# Designing a Strand-Rich Minibinder for an Acyltransferase

This site poses a mixed chemical problem. Nonpolar side chains (Ile15, Ile51, Leu53, Val69, Val83) lie among loops whose backbone polar groups are exposed, with His19 and Asp73 adding polar character. A binder must cover the greasy parts without leaving the polar ones unsatisfied.

The target is an acyltransferase, an enzyme that transfers acyl groups; the chain shown may be one domain of it.

Target sequence: MIEDDVVIGPNVTLIGASHKKEDIAKYGKVVTTTKGKITVKKGSWIGAGSIILPNVTIHEGAVVGAGAVVTKDVEPYTIVAGVPARKIGVVK

The binder is an 85-residue minibinder, and its starting design is the first incumbent.

Starting binder sequence: ENIRLLSGEPISVNEELNRRVYQIFFEKDGKEIMVVLVAEFDKFTGNWNIWIYVLEDGKVVEEYKFTSKKISMKEAIRLSREVIQ

Predicted structure:
Amino acid sequence: MIEDDVVIGPNVTLIGASHKKEDIAKYGKVVTTTKGKITVKKGSWIGAGSIILPNVTIHEGAVVGAGAVVTKDVEPYTIVAGVPARKIGVVK
Amino acid sequence: ENIRLLSGEPISVNEELNRRVYQIFFEKDGKEIMVVLVAEFDKFTGNWNIWIYVLEDGKVVEEYKFTSKKISMKEAIRLSREVIQ
């Protein structure tokens, strides 16, 4: 699920948890599956080229740095980056 | 123990990051295991840096890091099978 006021950069991959085609879902230009749900809360920004693993929630106002690989939930109003992504700061 | 390949495909290629991503599903002991393998080419070493994330029930339960001279779908499957044994 992707809420309002979310910015998703180009080449972002939301990884689904199923290899079955009946589980495929689309969120704008991003394709994923209905299993291993990824949630992107309002006001967050996902940098270009990022990869989000299944069952991850990107909480309100969070920022994912470009090219990050996010393996765990991202706290509200935090900035994560790297492979795997780690918190590097907060959003004012 | 019996590990069966269910599927495997490259799911992303990012030329700006020199990155390839593979998603591979196995069945081990009646349980489905998903592997996400992220490979990035390090032009300073001439090797691929490889991160392998093993997921059970949609959650990462194991992480592995390797280097390799090459990466392909076949190599991604081979490495993933090794780490889930």

Structures and outcomes alike are computed, not measured: a structure prediction model scored each interface, and those scores decide every comparison below. Whether any design really binds is unknown.

In the starting model, binder strands 2, 3 and 4 supply most of the contacts. Each candidate changes the incumbent, and replaces it only if predicted to be better.

## 1. Q23E and E32D

The candidate carrying mutations Q23E and E32D is about as likely to bind as the incumbent, by the model, so the incumbent stays. On strand 2, the Gln23 side chain hydrogen-bonds to the backbone of target Gly16; Glu23 loses that bond and only grazes Ile15 and Thr33. On strand 3, Asp32 gives up Glu32's slight contact with Ala17 and His19, perhaps because it is shorter. Binder Phe25 also loses its packing on Ala17, Ser18 and His19, while Lys59 gains a hydrogen bond to the backbone of Asn55 and Val38 gains packing on Ile51. These gains may offset the losses.

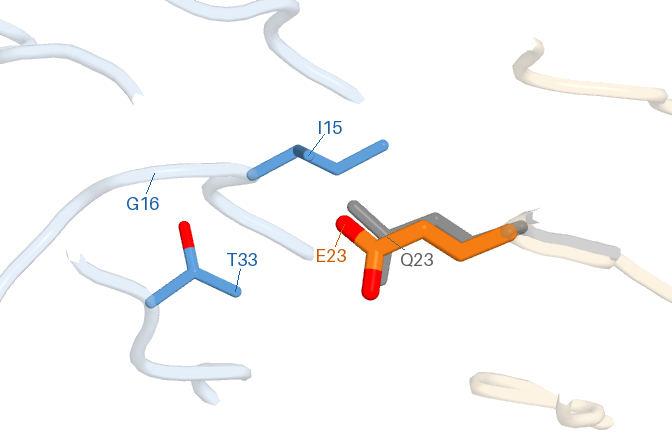
Q23E near target residues Ile15, Gly16 and Thr33, with the old side chain in gray, the new one in orange and the target in blue. The close-ups each come from a single predicted structure, whose polar contacts are dashed; the description keeps to bonds found in a majority of the models.

## 2. Y53H and D57S

With Y53H and D57S, predicted binding is weaker, and the incumbent stays. Tyr53, on strand 4, packs on target Leu53, Val69, Thr71 and Pro84; His53 keeps only Leu53. Residue 57, in a loop, lightly touches Asn55 before and after. The smaller, more polar histidine ring probably covers this nonpolar patch less well, though the mutations were made together.

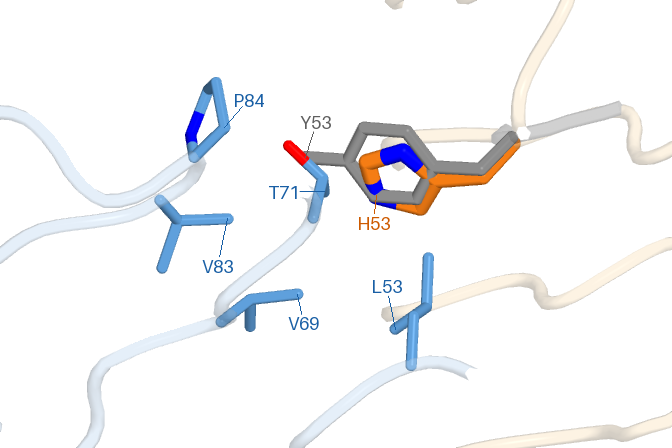
Y53H beside target residues Leu53, Val69, Thr71, Val83 and Pro84.

## 3. V36I and D57W

V36I and D57W together leave predicted binding about level, so the incumbent is kept. Val36, on strand 3, packs on target Ile15, and the larger Ile36 reaches Leu53 as well. In the loop, Trp57 touches Asn55 no more firmly than Asp57 did, despite its size. Binder Glu32 also gains packing on His19. The contacts don't show why these additions bring no benefit.

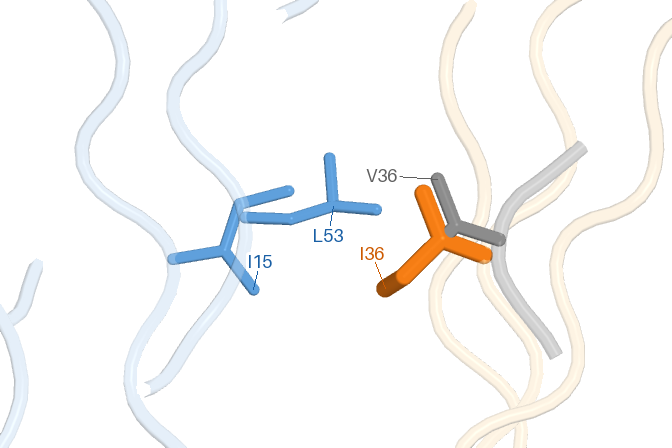
V36I beside target residues Ile15 and Leu53.

## 4. M34L and V36A

The next candidate pairs two strand 3 mutations, M34L and V36A, and is less likely to bind, by the model; the incumbent remains. Met34 packs on target Ala17 and Pro54, whereas Leu34 keeps only Pro54. Val36 packs on Ile15, which Ala36 merely brushes. Val38 gains packing on Ile51, but the likeliest reading is that the smaller side chain at 36 leaves nonpolar surface uncovered. The pair can't be separated.

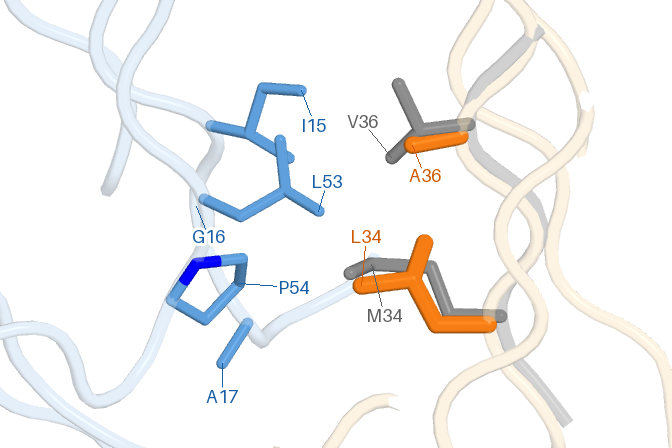
M34L and V36A near target residues Ile15, Gly16, Ala17, Leu53 and Pro54.

## 5. V21F and K59Y

Mutations V21F (strand 2) and K59Y (strand 5) give weaker predicted binding, and the incumbent holds. Both new side chains keep the old contacts: residue 21 with target Ile51, residue 59 with Asn55. The change appears next door, where Arg19 loses its hydrogen bond to the backbone of Gly49 and its packing on Ile51. Met34 and Val36 gain nonpolar contacts with Ile15 and Leu53, respectively. Bulky Phe21 may disturb Arg19, but Tyr59 could also contribute.

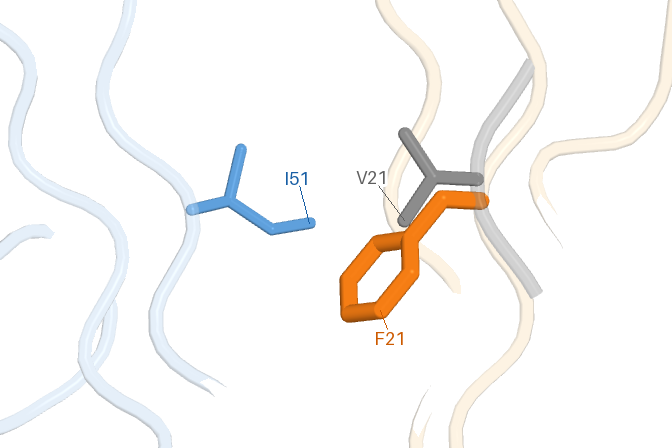
V21F beside target residue Ile51.

## 6. D57N and E63P

D57N and E63P produce a candidate that ranks about even with the incumbent, which therefore stays. Asn57 loses Asp57's faint touch on target Asn55. On strand 5, Glu63 only skims Pro84, while Pro63 packs on it, a plausible match of two nonpolar rings. Val60 gains packing on Thr71 as Val38 loses Val69, so the gains and losses may roughly cancel.

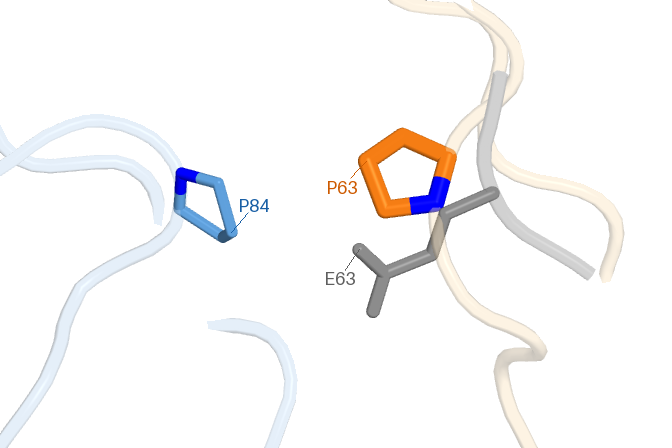
E63P beside target residue Pro84.

## 7. Q23K and K59R

For Q23K and K59R, predicted binding is stronger, and this candidate becomes the incumbent. Lys23's side chain hydrogen-bonds to the backbone of target Gly16, as Gln23's did, and also to that of Ser18. Lys59 only packs on Asn55; Arg59 keeps that packing, hydrogen-bonds to the Asn55 backbone and forms a salt bridge with Asp73. Glu32 gains a hydrogen bond to His19, while Val21 loses Ile51 and Phe25 loses Ala17. The added polar and charged contacts probably outweigh those losses, but the two mutations share the credit.

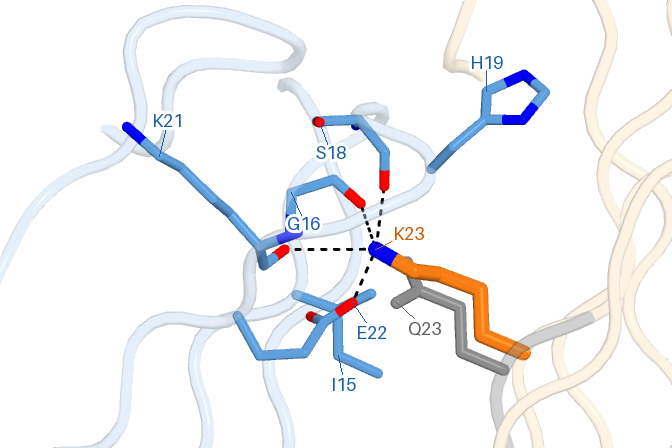
Q23K near target residues Ile15, Gly16, Ser18, His19, Lys21 and Glu22.

## 8. R19K and V36I

Carrying R19K and V36I, this candidate is less likely to bind, by the model, and the incumbent is retained. Arg19, on strand 2, hydrogen-bonds through its side chain to the backbone of target Gly49 and Gly67 and packs on Ile51 and Gly67. Lys19 keeps its positive charge but only grazes all three. Ile36 still packs on Ile15, though Tyr53 loses Pro84. V36I was neutral in candidate 3, in other company, so suspicion falls on Lys19; charge alone seems not to replace arginine's larger polar group.

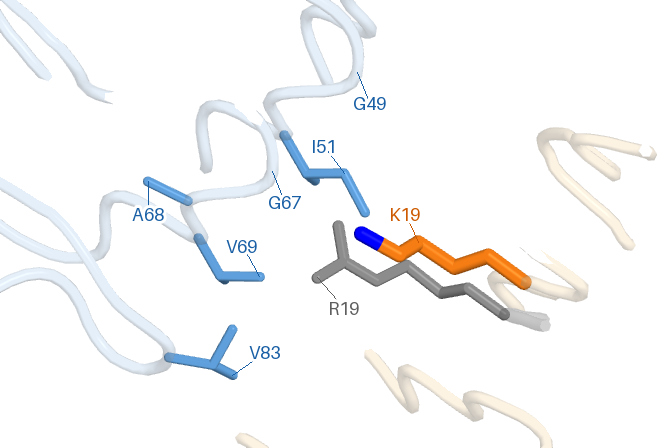
R19K near target residues Gly49, Ile51, Gly67, Ala68, Val69 and Val83.

## 9. R19E and R59E

R19E and R59E together make predicted binding far weaker, and the incumbent stays. Arg19 bonds to the backbone of target Gly49 and Gly67; Arg59 bonds to that of Asn55 and pairs with Asp73. For the double mutant, the model settles on no reliable placement, so its new contacts can't be read. Glutamate at 59 would put like charge near Asp73, a likely penalty, but the separate effects are unknown.

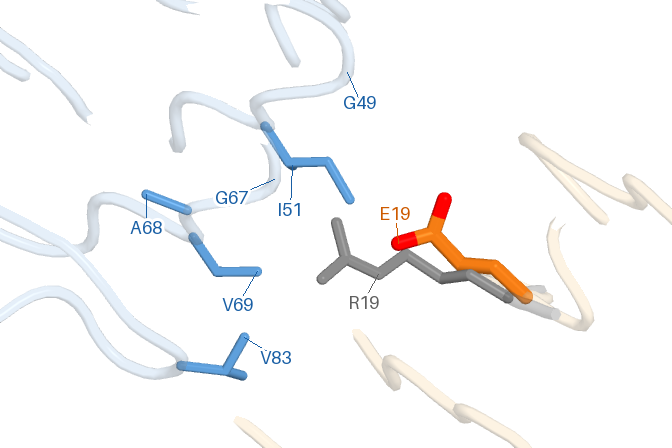
R19E laid onto the earlier design's pose, near target residues Gly49, Ile51, Gly67, Ala68, Val69 and Val83.

## 10. F25Y and L55T

The candidate with F25Y and L55T shows weaker predicted binding and doesn't displace the incumbent. On strand 2, Tyr25 keeps Phe25's packing on target Ser18 and His19, adds Ala17, and hydrogen-bonds to the backbone of Ala17 and Ser18. On strand 4, Leu55 packs on Pro54, a contact Thr55 loses. Asp57 gains a backbone hydrogen bond to Asn55. Losing nonpolar cover over Pro54 may explain the decline, but F25Y isn't cleared.

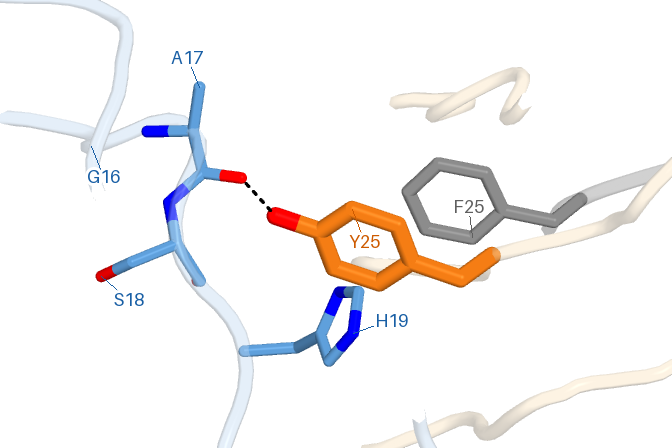
F25Y near target residues Gly16, Ala17, Ser18 and His19.

## 11. E9D and R19Q

With E9D and R19Q, the candidate is far less likely to bind, by the model, and the incumbent remains. Glu9, on strand 1, has no steady target contact, whereas Arg19 bonds to the backbone of target Gly49 and Gly67 and packs on Ile51. Again the model gives no trustworthy placement to compare. Gln19 is polar but shorter and uncharged, which probably matters more than the change at 9, though the two aren't separated.

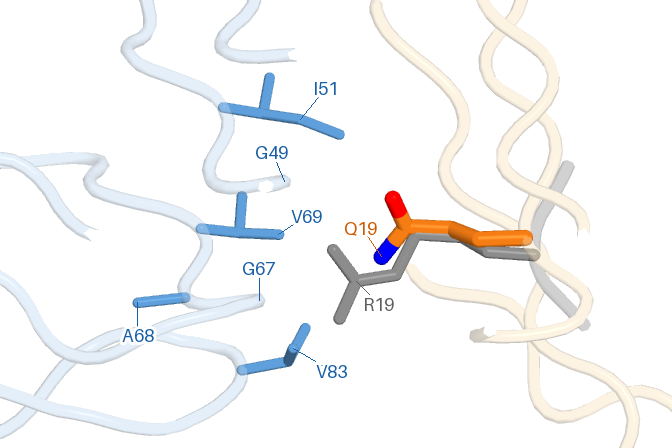
R19Q near target residues Gly49, Ile51, Gly67, Ala68, Val69 and Val83.

## 12. E40Q and Y53W

E40Q and Y53W yield stronger predicted binding, and this candidate is the new incumbent. Residue 40, on strand 3, has no steady target contact before or after. On strand 4, Trp53 retains Tyr53's packing on target Leu53, Val69, Thr71 and Pro84 and adds Val83; Phe25 also regains Ala17. The larger aromatic surface is the likelier cause, although E40Q came with it.

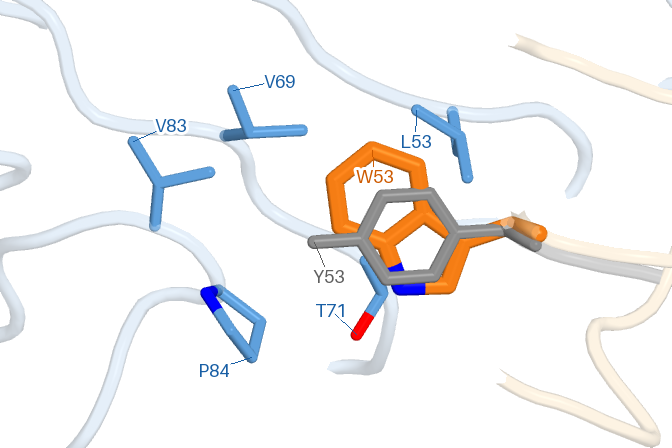
Y53W beside target residues Leu53, Val69, Thr71, Val83 and Pro84.

## 13. Y64H and K65R

Y64H and K65R, both on strand 5, leave predicted binding essentially unchanged, and the incumbent stays. Neither position has a steady target contact with the old or new side chain, which fits the flat result.

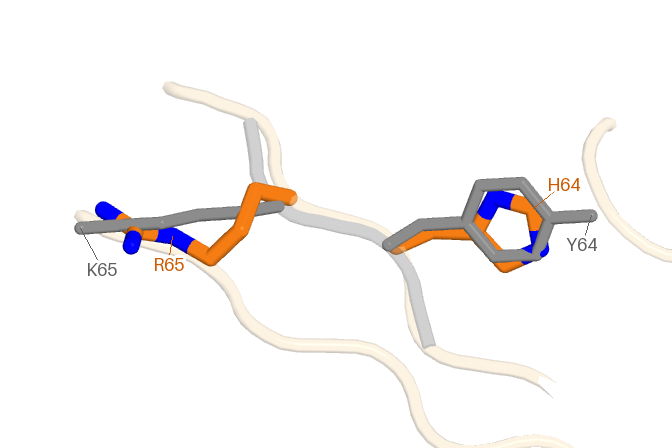
Y64H and K65R, with no target residue close enough to be drawn.

## 14. T45S and K65R

T45S, in a loop, and K65R, on strand 5, give a candidate about equal to the incumbent, which is kept. Both sites lie away from the target contacts, and both swaps are chemically mild: one hydroxyl for another, one positive charge for another.

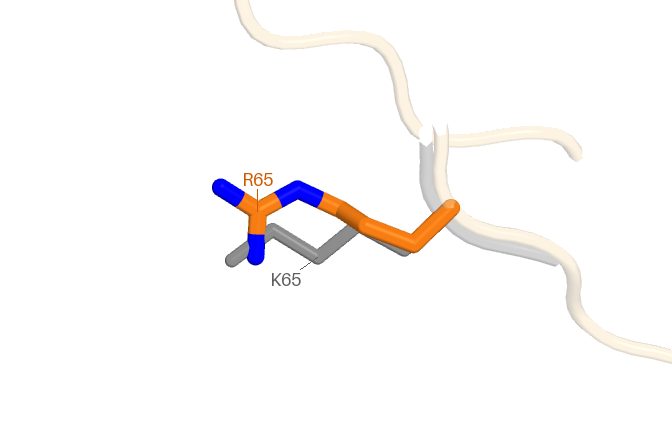
K65R, with no target residue close enough to be drawn.

## 15. R20E and Y64H

Joining R20E on strand 2 to Y64H on strand 5 makes little difference to predicted binding; the incumbent stands. Even reversing the charge at 20 matters little here, presumably because that side chain, unlike neighboring Arg19, has no steady contact with the target.

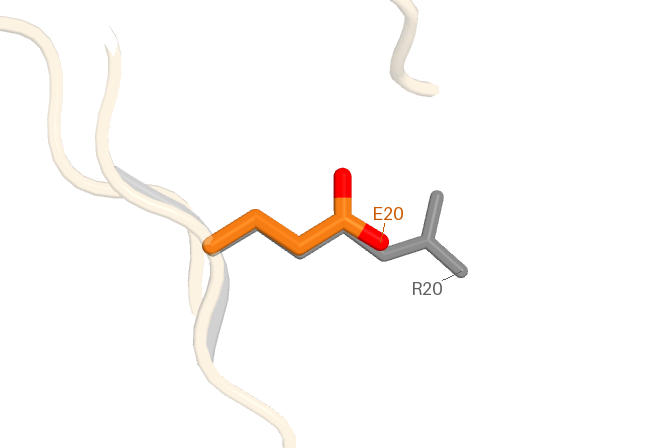
R20E, with no target residue close enough to be drawn.

## 16. F25Y and V38I

F25Y and V38I make the candidate less likely to bind, by the model, so the incumbent stays. Tyr25 again gains hydrogen bonds to the backbone of target Ala17 and Ser18, but here it loses Phe25's packing on Ala17. On strand 3, Ile38 keeps Val38's packing on Ile51 and adds Val69. Arg59 loses its salt bridge with Asp73. F25Y has now fallen short with two different partners, which hints that the added hydroxyl is unhelpful, though neither test isolates it.

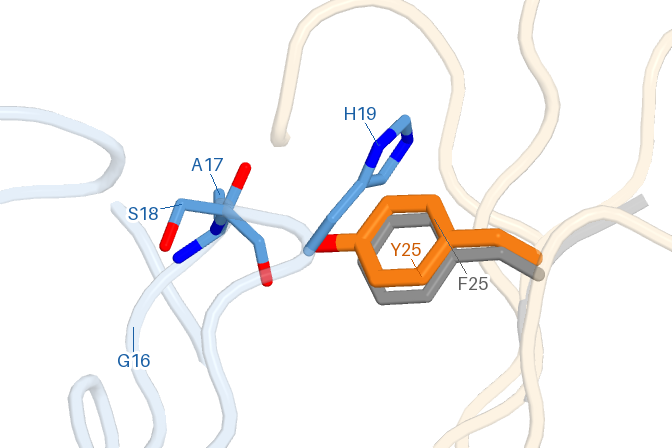
F25Y near target residues Gly16, Ala17, Ser18 and His19, here made alongside V38I.

## 17. P10L and E27L

P10L on strand 1 and E27L on strand 2 leave the candidate roughly level with the incumbent, which remains. Neither residue steadily touches the target in either form. The Arg59 salt bridge with Asp73 disappears from this model too, yet the prediction hardly moves, so that bridge may not be decisive by itself.

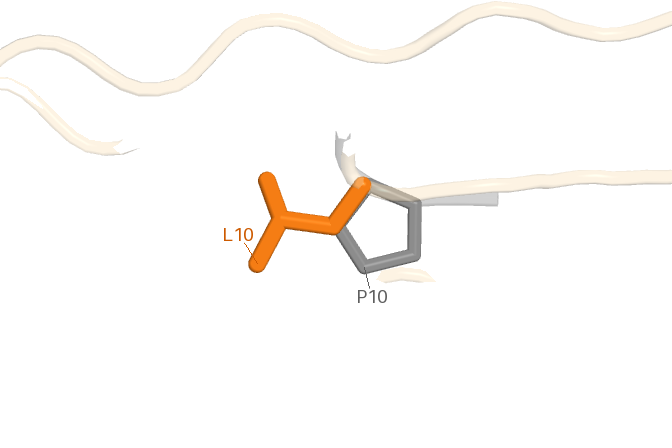
P10L, with no target residue close enough to be drawn.

## 18. E27L and T45S

E27L on strand 2 and T45S in its loop bring no real change in predicted binding, and the incumbent is kept. Both positions lack steady target contacts before and after, consistent with that result.

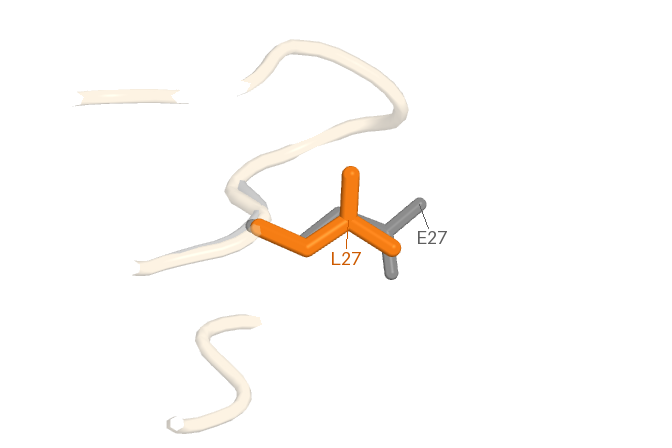
E27L, with no target residue close enough to be drawn.

## The final design

The overall best is the candidate that joined E40Q and Y53W to the earlier Q23K and K59R. Its predicted binding is far stronger than the starting design's.

Final binder sequence: ENIRLLSGEPISVNEELNRRVYKIFFEKDGKEIMVVLVAQFDKFTGNWNIWIWVLEDGRVVEEYKFTSKKISMKEAIRLSREVIQ

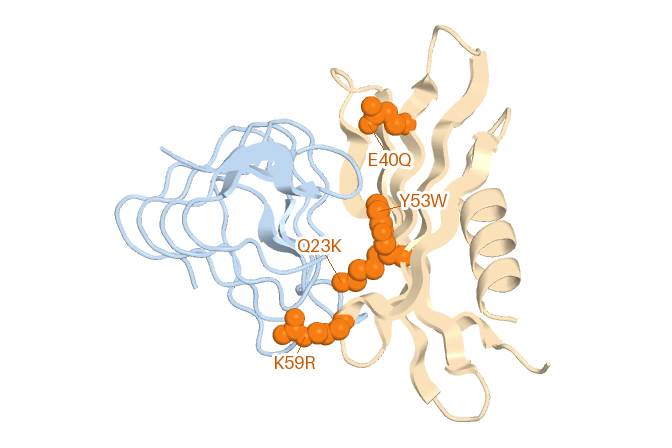
The whole final complex, with the target in pale blue, the binder in pale orange and the side chains that differ from the start as orange spheres.

## What this target wants from a binder

The predictions favor arginine at 19, bonded to the backbone of target Gly49 and Gly67. Lysine, glutamine and glutamate all came with lower predictions, each alongside another mutation. At 53 they favor a broad aromatic: tryptophan over tyrosine, and tyrosine over histidine, again with partners present.

Lysine at 23 and arginine at 59 are favored as a pair, reaching the backbone of Gly16, Ser18 and Asn55. Glutamate at 59 is best avoided near Asp73, though its harm was never separated from that of R19E.

Phenylalanine at 25 looks preferable to tyrosine, showing that extra hydrogen bonds needn't improve a prediction. Nonpolar side chains suit 34, 36 and 55, which cover Ala17, Ile15, Leu53 and Pro54; shrinking 36 or making 55 polar is a risk, while enlarging 36 to isoleucine shows no clear gain. Bulk at 21 is also doubtful, since V21F was tested only with K59Y.

Positions 10, 20, 27, 45, 64 and 65 tolerate the mutations tried, so they offer freedom for other design goals but little leverage on predicted binding. The broad lesson is to match the side chain to its surroundings: wide nonpolar cover over the greasy patch, and long, positively charged side chains where the target exposes its backbone.